A small helical binder on a Nocardia farcinica regulator, mutant by mutant

Which surface of the target does this binder cover? It lies across a helix rich in positive charge, a greasy patch where that helix meets its neighbours, and a nearby edge built from strands and loops. The target is a y4mF-family transcriptional regulator from Nocardia farcinica, perhaps only one domain of it, and the binder is a minibinder of 93 residues. Every structure described here, and every gain, loss or tie, is a computed estimate, not a measurement.

Target sequence: MTEWQHVGELTRQVAAELRVQRAALDWTQQDLAQRVGIPHDALARIEACGSSIDLDLLTRFAAVFALDPPDFLAAAIRNSEQRLRDGNLYLPDGSLDPVQVSVAPPSKEHLAMLRATREERKRQRGE
Starting binder sequence: SPSLEQQLANALDDFIDAAERSDSPAGRAEMERIAVKIKRILKKIGSPDLEAFFNRMLARARRTPPKDIEKFLLQSQHELRVRKALAVVRRRQ

Backbone model:
């Protein structure tokens, strides 16, 4: 019996969001594990839905993405339910997701992280 | 040669660099030239949803004041990359 068979839907949603958020930042699984401070194989099990995520670890994941834990959870749930069509995000009922029509400025912390990630991409490009 | 995904990533970074200088005619022209390149890359990738997203991003960039454009484009670039990653993750589910 594998442990991933006992993880709940929210754990699966968070695991998917980890992959989405790190990919958007050009972070490898090893990069995320190092930033969070856990072994690479522990993160691999989490992303494969093979282990649960305790609240302290959830908080550390949100922090490395420069997100508050409630916002990180909301994104994980929203992204699992949204549909992308014609460049727009839609709710399961087919209506336009109101979040995409109201673009809030990023927090200072999130903006700083995006700048740093871009600078690292440019450095690895050889500029 | 770099993959289409790497070409897109590089072109988006170049687009933001040019847009930061778009208060000059030369910077504006460079921004628009790179926008054409990005559209071609997206066509080759074959993602109509990402094409539509970039077209809206470009339309907003054109009317965003240069002093605000870096923040807008960094957030929009992140959102585009999230949408791309989301499509990949959903296919694996």
């Amino acid at each position: 019996m594998t442990e991933w068979q006992h993880v709940g839907e929210l754990t699966r949603q968070v695991a998917a969001e980890l992959r989405v958020q790190r990919a958007a930042l050009d972070w490898t699984q090893q990069d995320l594990a190092q930033r969070v401070g856990i072994p690479h194989d522990a993160l691999a099990r989490i992303e494969a839905c093979g282990s649960s995520i305790d609240l302290d670890l959830l908080t550390r994941f949100a922090a490395v993405f420069a997100l508050d834990p409630p916002d990180f959870l909301a994104a994980a749930i929203r992204n699992s339910e949204q549909r992308l069509r014609d460049g727009n995000l839609y709710l399961p009922d087919g209506s336009l997701d109101p979040v995409q029509v109201s673009v809030a400025p990023p927090s200072k912390e999130h903006l700083a992280m995006l700048r740093a990630t871009r600078e690292e991409r440019k450095r690895q490009r050889g500029e | 040669s770099p993959s289409l995904e790497q070409q897109l990533a590089n072109a988006l970074d170049d687009f933001i660099d040019a847009a930061e200088r778009s208060d000059s005619p030369a910077g504006r022209a460079e921004m628009e030239r790179i926008a054409v390149k990005i559209k071609r890359i997206l066509k080759k990738i074959g993602s109509p949803d990402l094409e539509a997203f970039f077209n809206r991003m470009l339309a907003r960039a054109r009317r965003t004041p240069p002093k605000d454009i870096e923040k807008f484009l960094l957030q929009s670039q992140h959102e585009l990359r999230v949408r791309k990653a989301l499509a990949v993750v959903r296919r694996r589910q």

How does the starting design sit on that surface? On its helix 1, Asp13, Asp14 and Asp17 form salt bridges with positive residues of the target, among them Arg118, Arg121, Lys122 and Arg125. On helix 3, Asp49 and Arg56 hydrogen-bond to the target's backbone around Asp86 and Gly87. Helix 4 does the most: Glu70 pairs with the target's Arg115, Leu74 and His78 pack on its Leu114, Arg81 reaches its Asp26, and Val82, Ala85, Leu86 and Val89 pack on its Val20. This design is the first running best, and any mutant predicted to be better takes its place.

Is the mutant with aspartate in place of Glu70, tyrosine in place of His78 and lysine in place of Arg83 worse at binding than the running best?

Yes, it is predicted to be far worse, and the starting design stays the running best. All three positions lie on helix 4. Before the change, Glu70 holds the target's Arg115 in a salt bridge, His78 packs on the target's Leu25 and Leu114, and Arg83 packs on its Leu84 and Leu89. Afterwards the model cannot place the binder with any confidence, so there are no new contacts to read. Aspartate keeps the negative charge but is shorter, which may cost it reach; still, the three substitutions came together and none can be singled out.

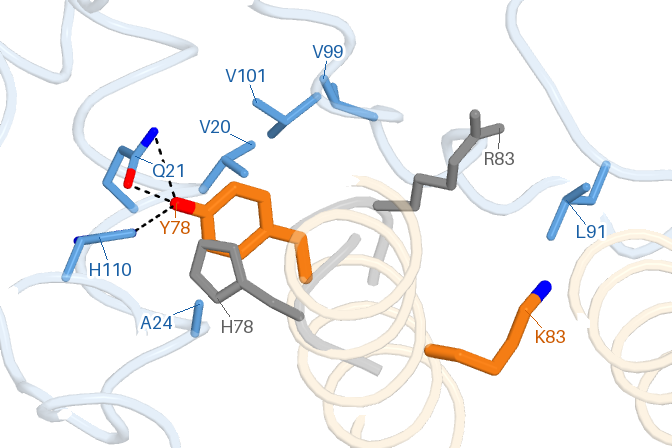
Tyrosine in place of His78 and lysine in place of Arg83, near the target's Val20, Gln21, Ala24 and His110, with old side chains gray, new ones orange and target residues blue. These views use one predicted model apiece and draw its polar contacts as dashes; some don't hold up in repeat predictions, and the text doesn't count them.

Could you kindly advise me whether tyrosine in place of Arg81, methionine in place of Arg83 and isoleucine in place of Arg90 weakens or strengthens the grip of this binder on the target?

It weakens the grip greatly, by prediction, and the running best does not change. In that design Arg81 makes a salt bridge with the target's Asp26 and a hydrogen bond to the backbone of its Ala24, Arg83 packs on its Leu84 and Leu89, and Arg90 hydrogen-bonds to the backbone of its Asn79 and Gln82. With the substitutions in place, no trustworthy docking emerges. Three positive charges disappear at once, and the loss of the partner for Asp26 is a plausible part of the trouble, though the mutant cannot separate the three.

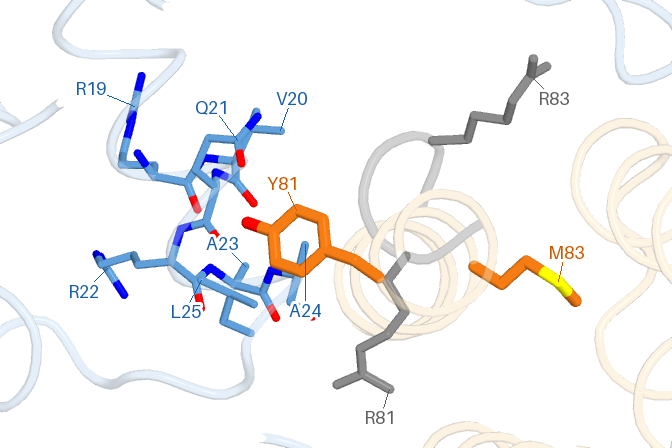
Tyrosine in place of Arg81 and methionine in place of Arg83, laid onto the earlier design's pose near the target's Val20, Gln21, Ala24 and Leu25.

Does the mutant with arginine in place of Lys39, leucine in place of Val82 and glutamine in place of Leu86 still hold onto the target as well as before?

Yes, and far better, according to the prediction, so it becomes the running best. Position 39, on helix 2, has no steady contact with the target before or after. On helix 4, Val82 packs only on the target's Val20, while Leu82 also packs on its Gln21 and Ala24. Gln86 keeps Leu86's packing on the target's Val20 and Asn79 and adds a hydrogen bond to Asn79. Elsewhere, Arg56 and Arg83 gain hydrogen bonds to the target's backbone at Val99 and Asp97. A larger greasy side chain at 82 and a polar one beside Asn79 probably both suit their surroundings, but their shares are not separated.

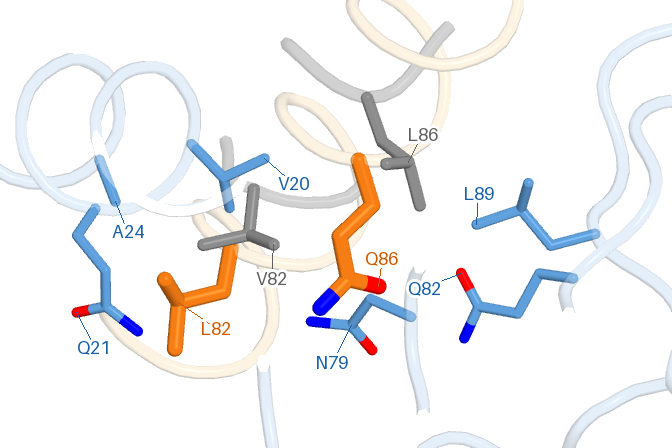
Leucine in place of Val82 and glutamine in place of Leu86, near the target's Val20, Gln21, Ala24 and Asn79.

Tell me, what does valine in place of Ile16, arginine in place of Lys71 and glycine in place of Gln93 do to affinity for the target?

It lowers the predicted affinity by a large margin, and the running best stays. Val16 still packs on the target's Arg118, and Arg71 still packs on its Leu111, just as the old residues did. Gln93, at the end of the chain, only brushes the target's Ala16 and Arg19, and glycine gives up even that. Farther off, Phe53 loses its packing on the target's Val101, and Gln77 and Arg83 lose hydrogen bonds to Arg121 and the backbone of Asp97. The contacts do not explain which substitution sets off these losses.

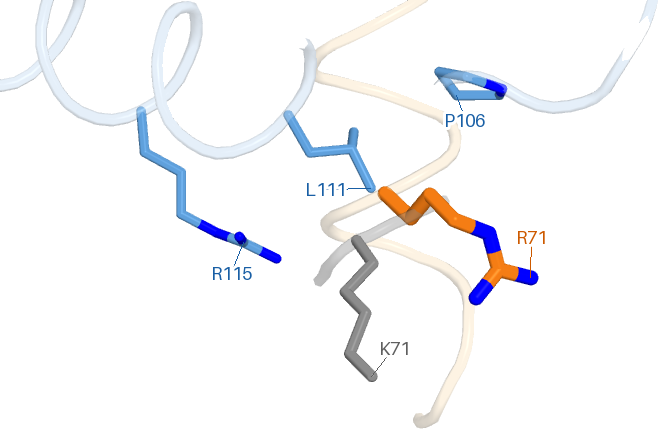
Arginine in place of Lys71, near the target's Pro106, Leu111 and Arg115.

Is the mutant with serine in place of Glu79 worse at binding than the running best?

Yes, it is predicted to be worse, though not drastically, and the running best is kept. Glu79, on helix 4, makes only faint contact with the target's Val99 and Gln100, and Ser79 makes equally faint contact with its Val101. The visible changes lie nearby: Arg56 and Arg83 lose their hydrogen bonds to the target's backbone at Val99 and Asp97, and Leu74 shifts its packing from Leu114 to Arg115. As the only substitution, serine is responsible for the decline; loss of the negative charge may contribute, but the contacts at 79 itself are too slight to prove it.

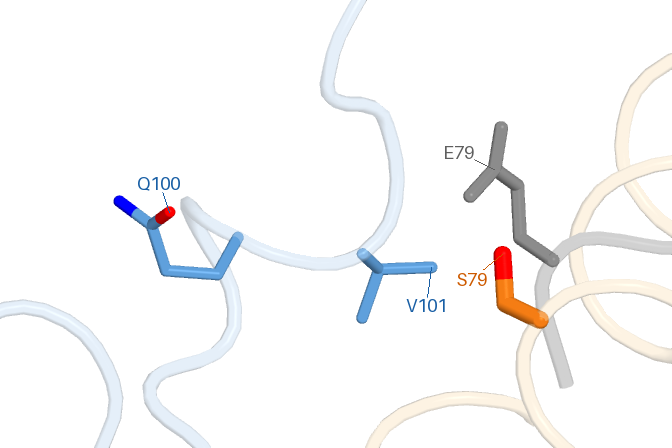
Serine in place of Glu79, near the target's Gln100 and Val101.

Would arginine in place of Asp14, histidine in place of Asp17 and arginine in place of Gln77 weaken or strengthen the binder's grip on the target?

The grip is predicted to weaken greatly, and the running best remains. On helix 1, Asp14 pairs with the target's Arg125, and Asp17 with its Arg118 and Lys122. On helix 4, Gln77 hydrogen-bonds to its Arg121. The mutant has no confidently modelled interface. Two negative charges vanish and two arginines arrive beside a positive part of the target, so repulsion is a likely cause, shared among the substitutions in unknown proportion.

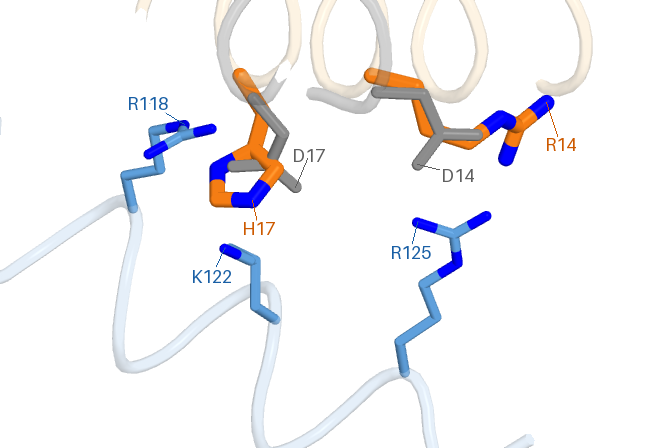
Arginine in place of Asp14 and histidine in place of Asp17, laid onto the earlier design's pose near the target's Arg118, Lys122 and Arg125.

Does the mutant with glutamate in place of Arg60, arginine in place of Glu79 and methionine in place of Leu82 still hold onto the target as well as before?

No, it is predicted to hold on less well, and the running best is unchanged. Arg60, on helix 3, packs on the target's Val103; Glu60 makes no steady contact. Arg79 now packs on that same Val103, and Met82 keeps Leu82's packing on the target's Val20, Gln21 and Ala24. Meanwhile Leu74 trades the target's Leu111 for Arg115, and Arg83 loses both its packing on Asp97 and its hydrogen bond to that residue's backbone. These losses may explain the decline, but not which substitution causes it.

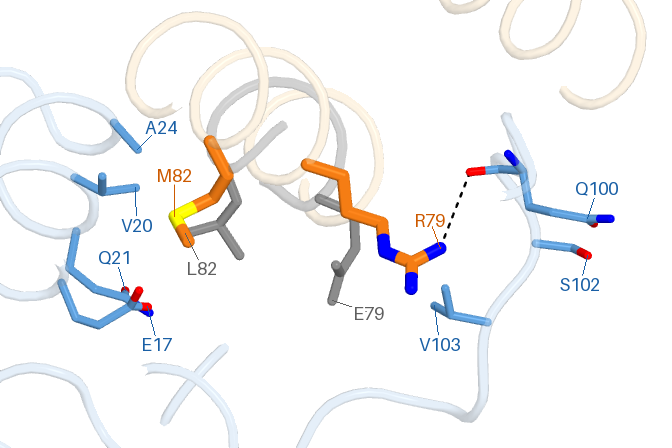
Arginine in place of Glu79 and methionine in place of Leu82, near the target's Val20, Gln21, Ala24 and Val103.

What does lysine in place of Glu70 do to affinity for the target?

It lowers the predicted affinity sharply, so the running best stays. Glu70 forms a salt bridge with the target's Arg115, and with Lys70 the model finds no dependable way to dock the binder. Here a single substitution carries the whole effect. The likely reason is simple: a positive side chain now faces a positive one.

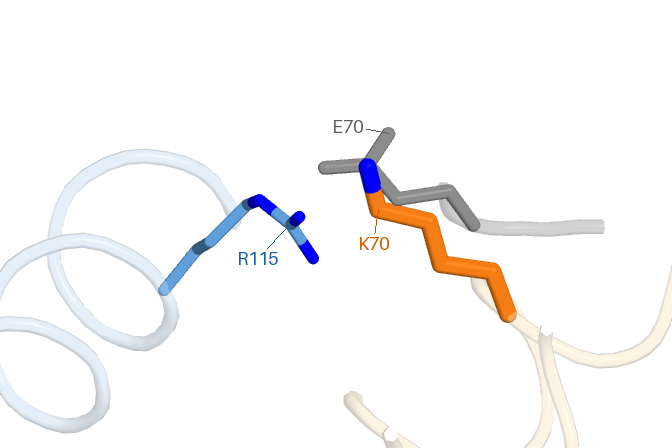
Lysine in place of Glu70, near the target's Arg115.

Is the mutant with leucine in place of Asp14, of Lys71 and of Phe72 worse at binding than the running best?

Yes, far worse by prediction, and the running best holds its place. Asp14 gives up its salt bridge with the target's Arg125. Lys71 had packed on the target's Leu111, and Phe72 on its Val101. No reliable interface is modelled for the mutant. Leucine cannot replace the charge of Asp14, which may matter most, but the trio does not show that.

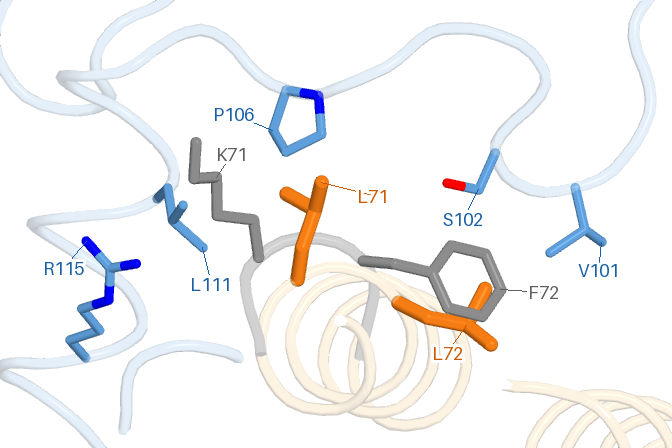
Leucine in place of Lys71 and of Phe72, near the target's Val101, Pro106, Leu111 and Arg115.

Does tyrosine in place of His78 weaken or strengthen the binder's grip on the target?

It strengthens the grip, by prediction, and this mutant becomes the running best. His78 packs on the target's Ala24, Leu25 and Leu114. Tyr78 keeps all three, adds packing on His110 and forms a hydrogen bond to Gln21. Not everything improves: Leu74 loses its packing on the target's Leu111, and Arg83 its packing on Asp97. The larger aromatic ring probably covers the greasy patch better. The same substitution appears in the first mutant, which fared badly, but there it had two companions and an older background.

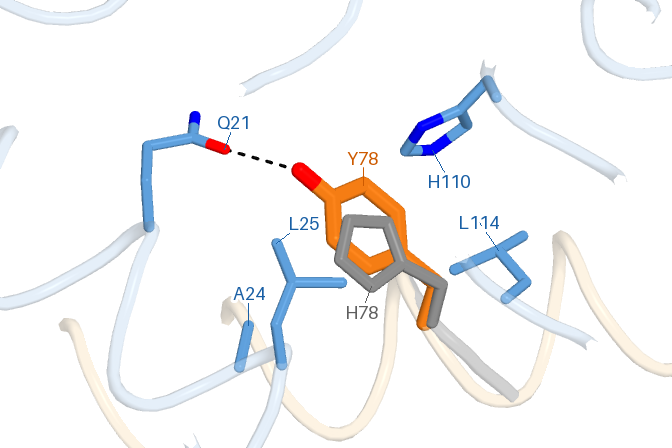
Tyrosine in place of His78, near the target's Gln21, Ala24, Leu25, His110 and Leu114.

Does the mutant with arginine in place of Glu30 still hold onto the target as well as before?

Yes, about equally well by prediction, and the running best is retained. Position 30 is on helix 2 and touches the target steadily with neither residue. A few contacts appear elsewhere, with Arg56 and Ser76 packing on the target's Val101 and Ser76 hydrogen-bonding to the backbone of Ser102, yet they bring no predicted gain. Distance from the target probably makes this position tolerant.

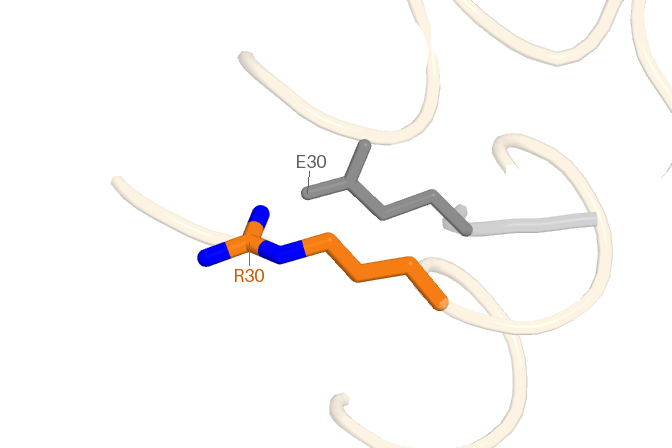
Arginine in place of Glu30, with no target residue close enough to be drawn.

What does isoleucine in place of Arg81, valine in place of Leu82 and glutamate in place of Gln86 do to affinity for the target?

It lowers the predicted affinity greatly, and the running best stays. Arg81 has its salt bridge with the target's Asp26, Leu82 packs on the target's Gln21 and Ala24, and Gln86 packs on its Val20 and Asn79 while hydrogen-bonding to Asn79. The mutant's placement is too uncertain to show what replaces them. Isoleucine cannot pair with Asp26, a probable handicap, but the other two substitutions may share the blame.

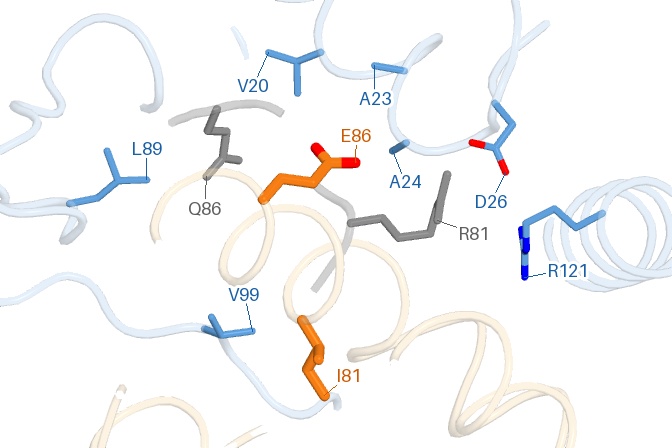
Isoleucine in place of Arg81 and glutamate in place of Gln86, laid onto the earlier design's pose near the target's Val20, Ala24, Asp26 and Arg121.

Is the mutant with arginine in place of Gln7, phenylalanine in place of Tyr78 and lysine in place of Arg81 worse at binding than the running best?

No, it is predicted to be better, and it becomes the running best. Position 7, on helix 1, has no steady contact either way. Phe78 keeps Tyr78's packing on the target's Ala24, Leu25, His110 and Leu114 but drops the hydrogen bond to Gln21. Lys81 keeps the salt bridge with Asp26 and the packing on Ala24, without the bond to Ala24's backbone. On helix 3, Pro48 gains packing on the target's Gly87, and Ala52 and Arg56 gain packing on its Val99, while Asp13 loses contacts with Arg118. The aromatic ring and the positive charge are both preserved, which may be why the lost hydrogen bonds are tolerated; the source of the gain remains unassigned.

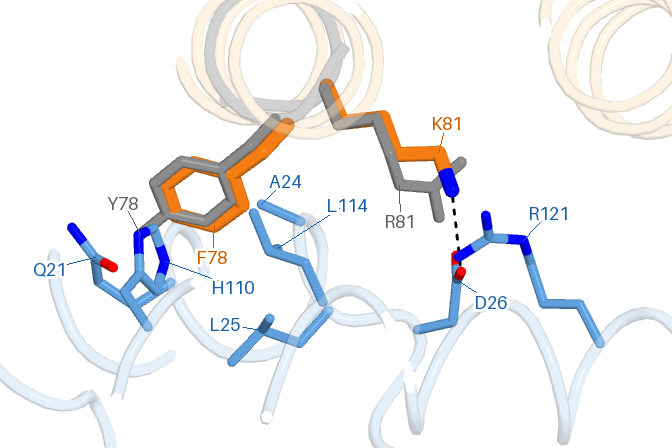
Phenylalanine in place of Tyr78 and lysine in place of Arg81, near the target's Gln21, Ala24, Leu25, Asp26 and His110.

Would glutamate in place of Phe78, isoleucine in place of Val89 and tyrosine in place of Arg91 weaken or strengthen the binder's grip on the target?

The grip is predicted to weaken greatly, and the running best is kept. Phe78 packs on the target's Ala24, Leu25, His110 and Leu114, Val89 on its Val20, and Arg91 on its Leu84. None of this can be traced in the mutant, whose docking is not confidently modelled. A charged glutamate in a greasy patch is a likely culprit, though it did not act alone.

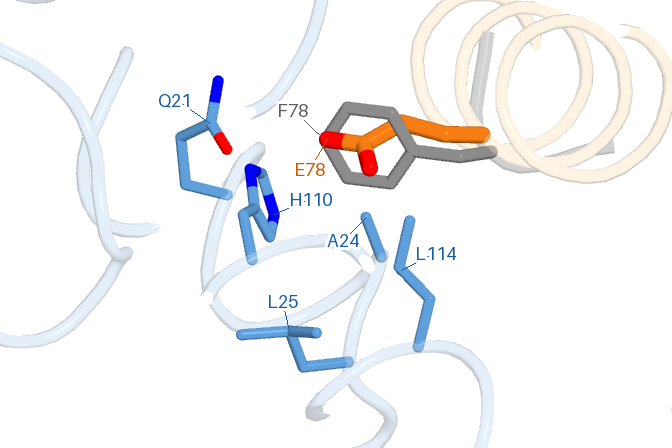
Glutamate in place of Phe78, near the target's Gln21, Ala24, Leu25, His110 and Leu114.

Does the mutant with aspartate in place of Ile16, isoleucine in place of Ala52 and tyrosine in place of Ser76 still hold onto the target as well as before?

No, it is predicted to hold on far less well, and the running best stands. Ile16 packs on the target's Arg118, Ala52 packs on its Val99, and Ser76 just grazes its Val101. The mutant yields no believable interface. Two small residues become bulkier, so crowding is possible, but the contacts cannot confirm it or apportion the loss.

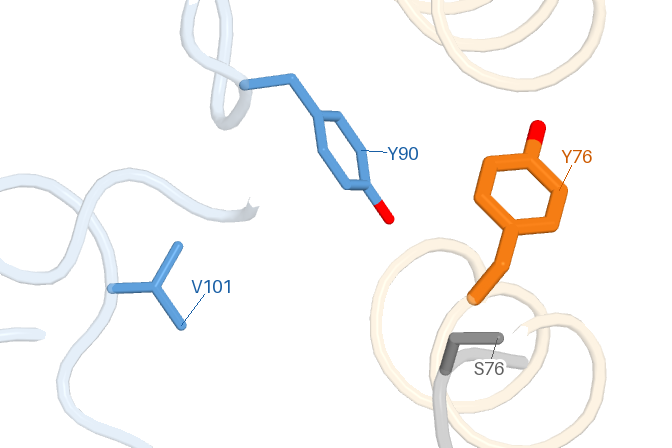
Tyrosine in place of Ser76, near the target's Tyr90 and Val101.

What does isoleucine in place of Ala52, methionine in place of Leu74 and methionine in place of Ala85 do to affinity for the target?

It lowers the predicted affinity greatly, so the running best remains. This time the binder is modelled in a different position on the target. Ala52 had packed on the target's Val99, but Ile52 only skims Leu96. Leu74 had packed on Leu114, Arg115 and Arg118, whereas Met74 lands on Pro105, Pro106, Lys108 and Leu111. Ala85 had packed on Val20, and Met85 touches nothing steadily. Added bulk at the two alanines may push the binder away, an inference the combined substitutions leave open.

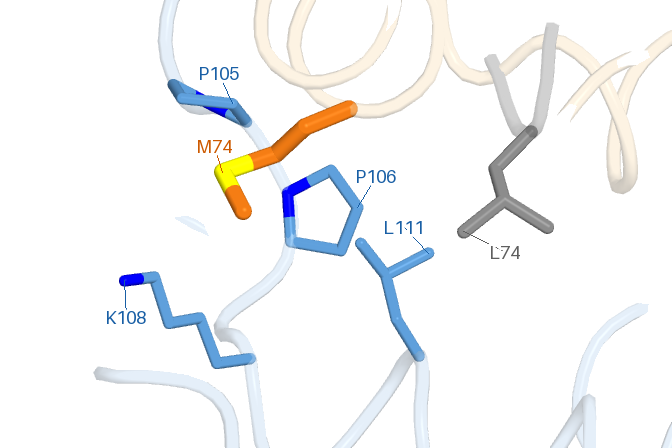
Methionine in place of Leu74, with the old binder laid onto the new pose near the target's Pro105, Pro106, Lys108 and Leu111.

Is the mutant with asparagine in place of Phe78 worse at binding than the running best?

Yes, it is predicted to be far worse, and the running best does not move. Phe78 packs on the target's Ala24, Leu25, His110 and Leu114; with Asn78, the model loses its confident placement altogether. Only this residue changed, so the loss belongs to it. Asparagine is smaller, polar and not aromatic, and so probably a poor match for the greasy patch.

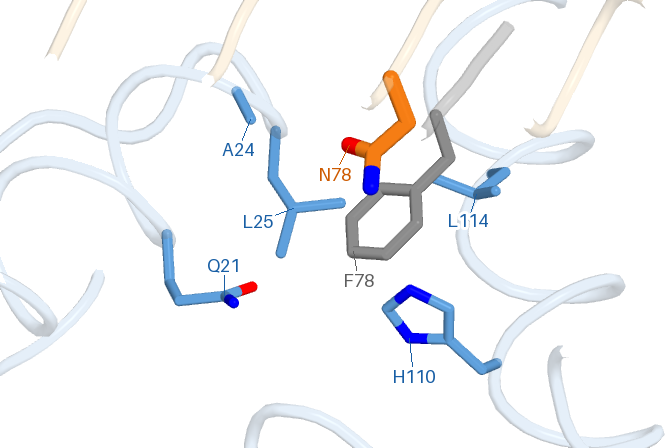
Asparagine in place of Phe78, near the target's Gln21, Ala24, Leu25, His110 and Leu114.

Would methionine in place of Asp13, glutamine in place of Phe53 and asparagine in place of Gln77 weaken or strengthen the binder's grip on the target?

The grip is predicted to weaken greatly, and the running best is unchanged. Asp13 forms a salt bridge with the target's Arg121, Gln77 hydrogen-bonds to that same arginine, and Phe53 packs on the target's Val99 and Val101. The mutant's interface cannot be modelled reliably. Methionine brings no charge to answer Arg121, which may hurt, but the three effects remain tangled.

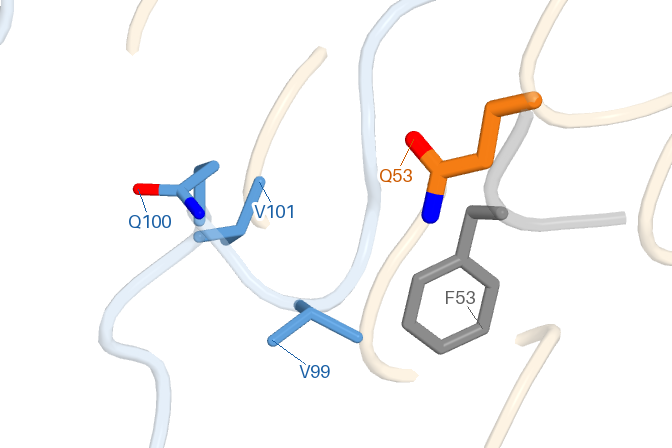
Glutamine in place of Phe53, near the target's Val99, Gln100 and Val101.

Does the mutant with lysine in place of Glu70, now built on the newer running best, still hold onto the target as well as before?

No, it is predicted to hold on far less well, and the running best stays. Glu70 again starts from a salt bridge with the target's Arg115, and Lys70 again leaves the model without a secure docking. The earlier result therefore repeats on a changed background, in keeping with the idea that two positive charges repel here.

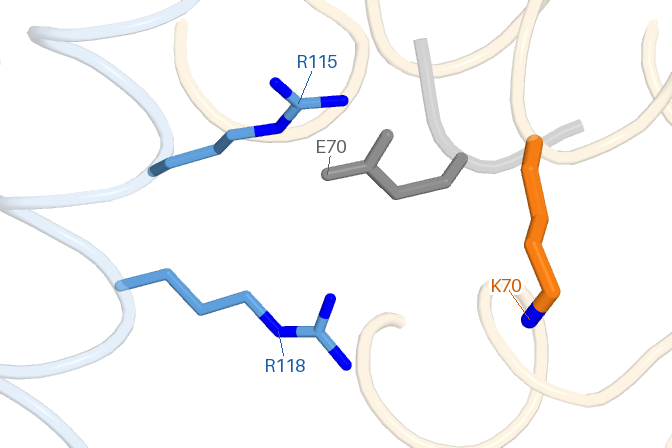
Lysine in place of Glu70, laid onto the earlier design's pose near the target's Arg115 and Arg118.

Which design is the overall best? It is the mutant that brought in Arg7, Phe78 and Lys81, which also carries Arg39, Leu82 and Gln86 from before. It is predicted to bind far better than the starting design.

Final binder sequence: SPSLEQRLANALDDFIDAAERSDSPAGRAEMERIAVKIRRILKKIGSPDLEAFFNRMLARARRTPPKDIEKFLLQSQFELKLRKAQAVVRRRQ

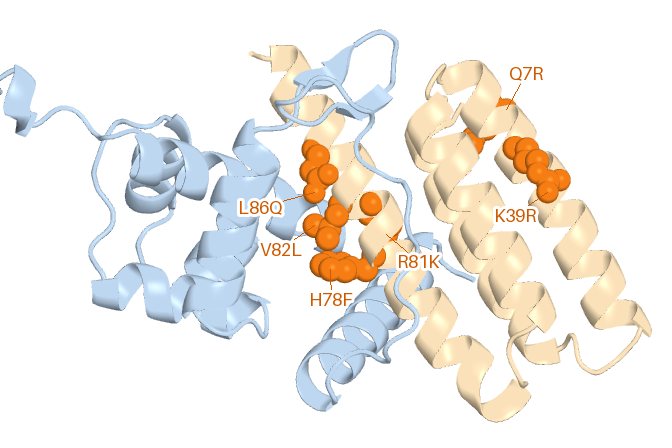
The whole final complex, with the target pale blue, the binder pale orange and the side chains that differ from the start shown as orange spheres.

What, then, does this target want from a binder? The predictions favor a negative side chain opposite its Arg115: glutamate at binder position 70 serves, and lysine alone fails there on two backgrounds. They favor an aromatic ring at 78, over the target's Ala24, Leu25, His110 and Leu114. Tyrosine alone improves on histidine, phenylalanine does well in company, and asparagine alone is a heavy loss.

Which other positions carry the interface? Leucine at 82 and glutamine at 86 arrived together in a much improved mutant, so both look worth keeping, though their separate worth is unknown. At 81, a positive side chain that can pair with the target's Asp26 is the consistent choice among the better designs. Glutamate at 79 is preferred to serine. Aspartates at 13, 14 and 17 suit the target's positive helix, but their replacements were only tried in groups.

What is best avoided? The predictions speak most clearly against positive charge at 70 and a small polar side chain at 78. They also advise caution about removing helix 1's acids or enlarging Ala52 and Ala85, where the evidence comes only from combined substitutions. Position 30, away from the target, appears free to vary.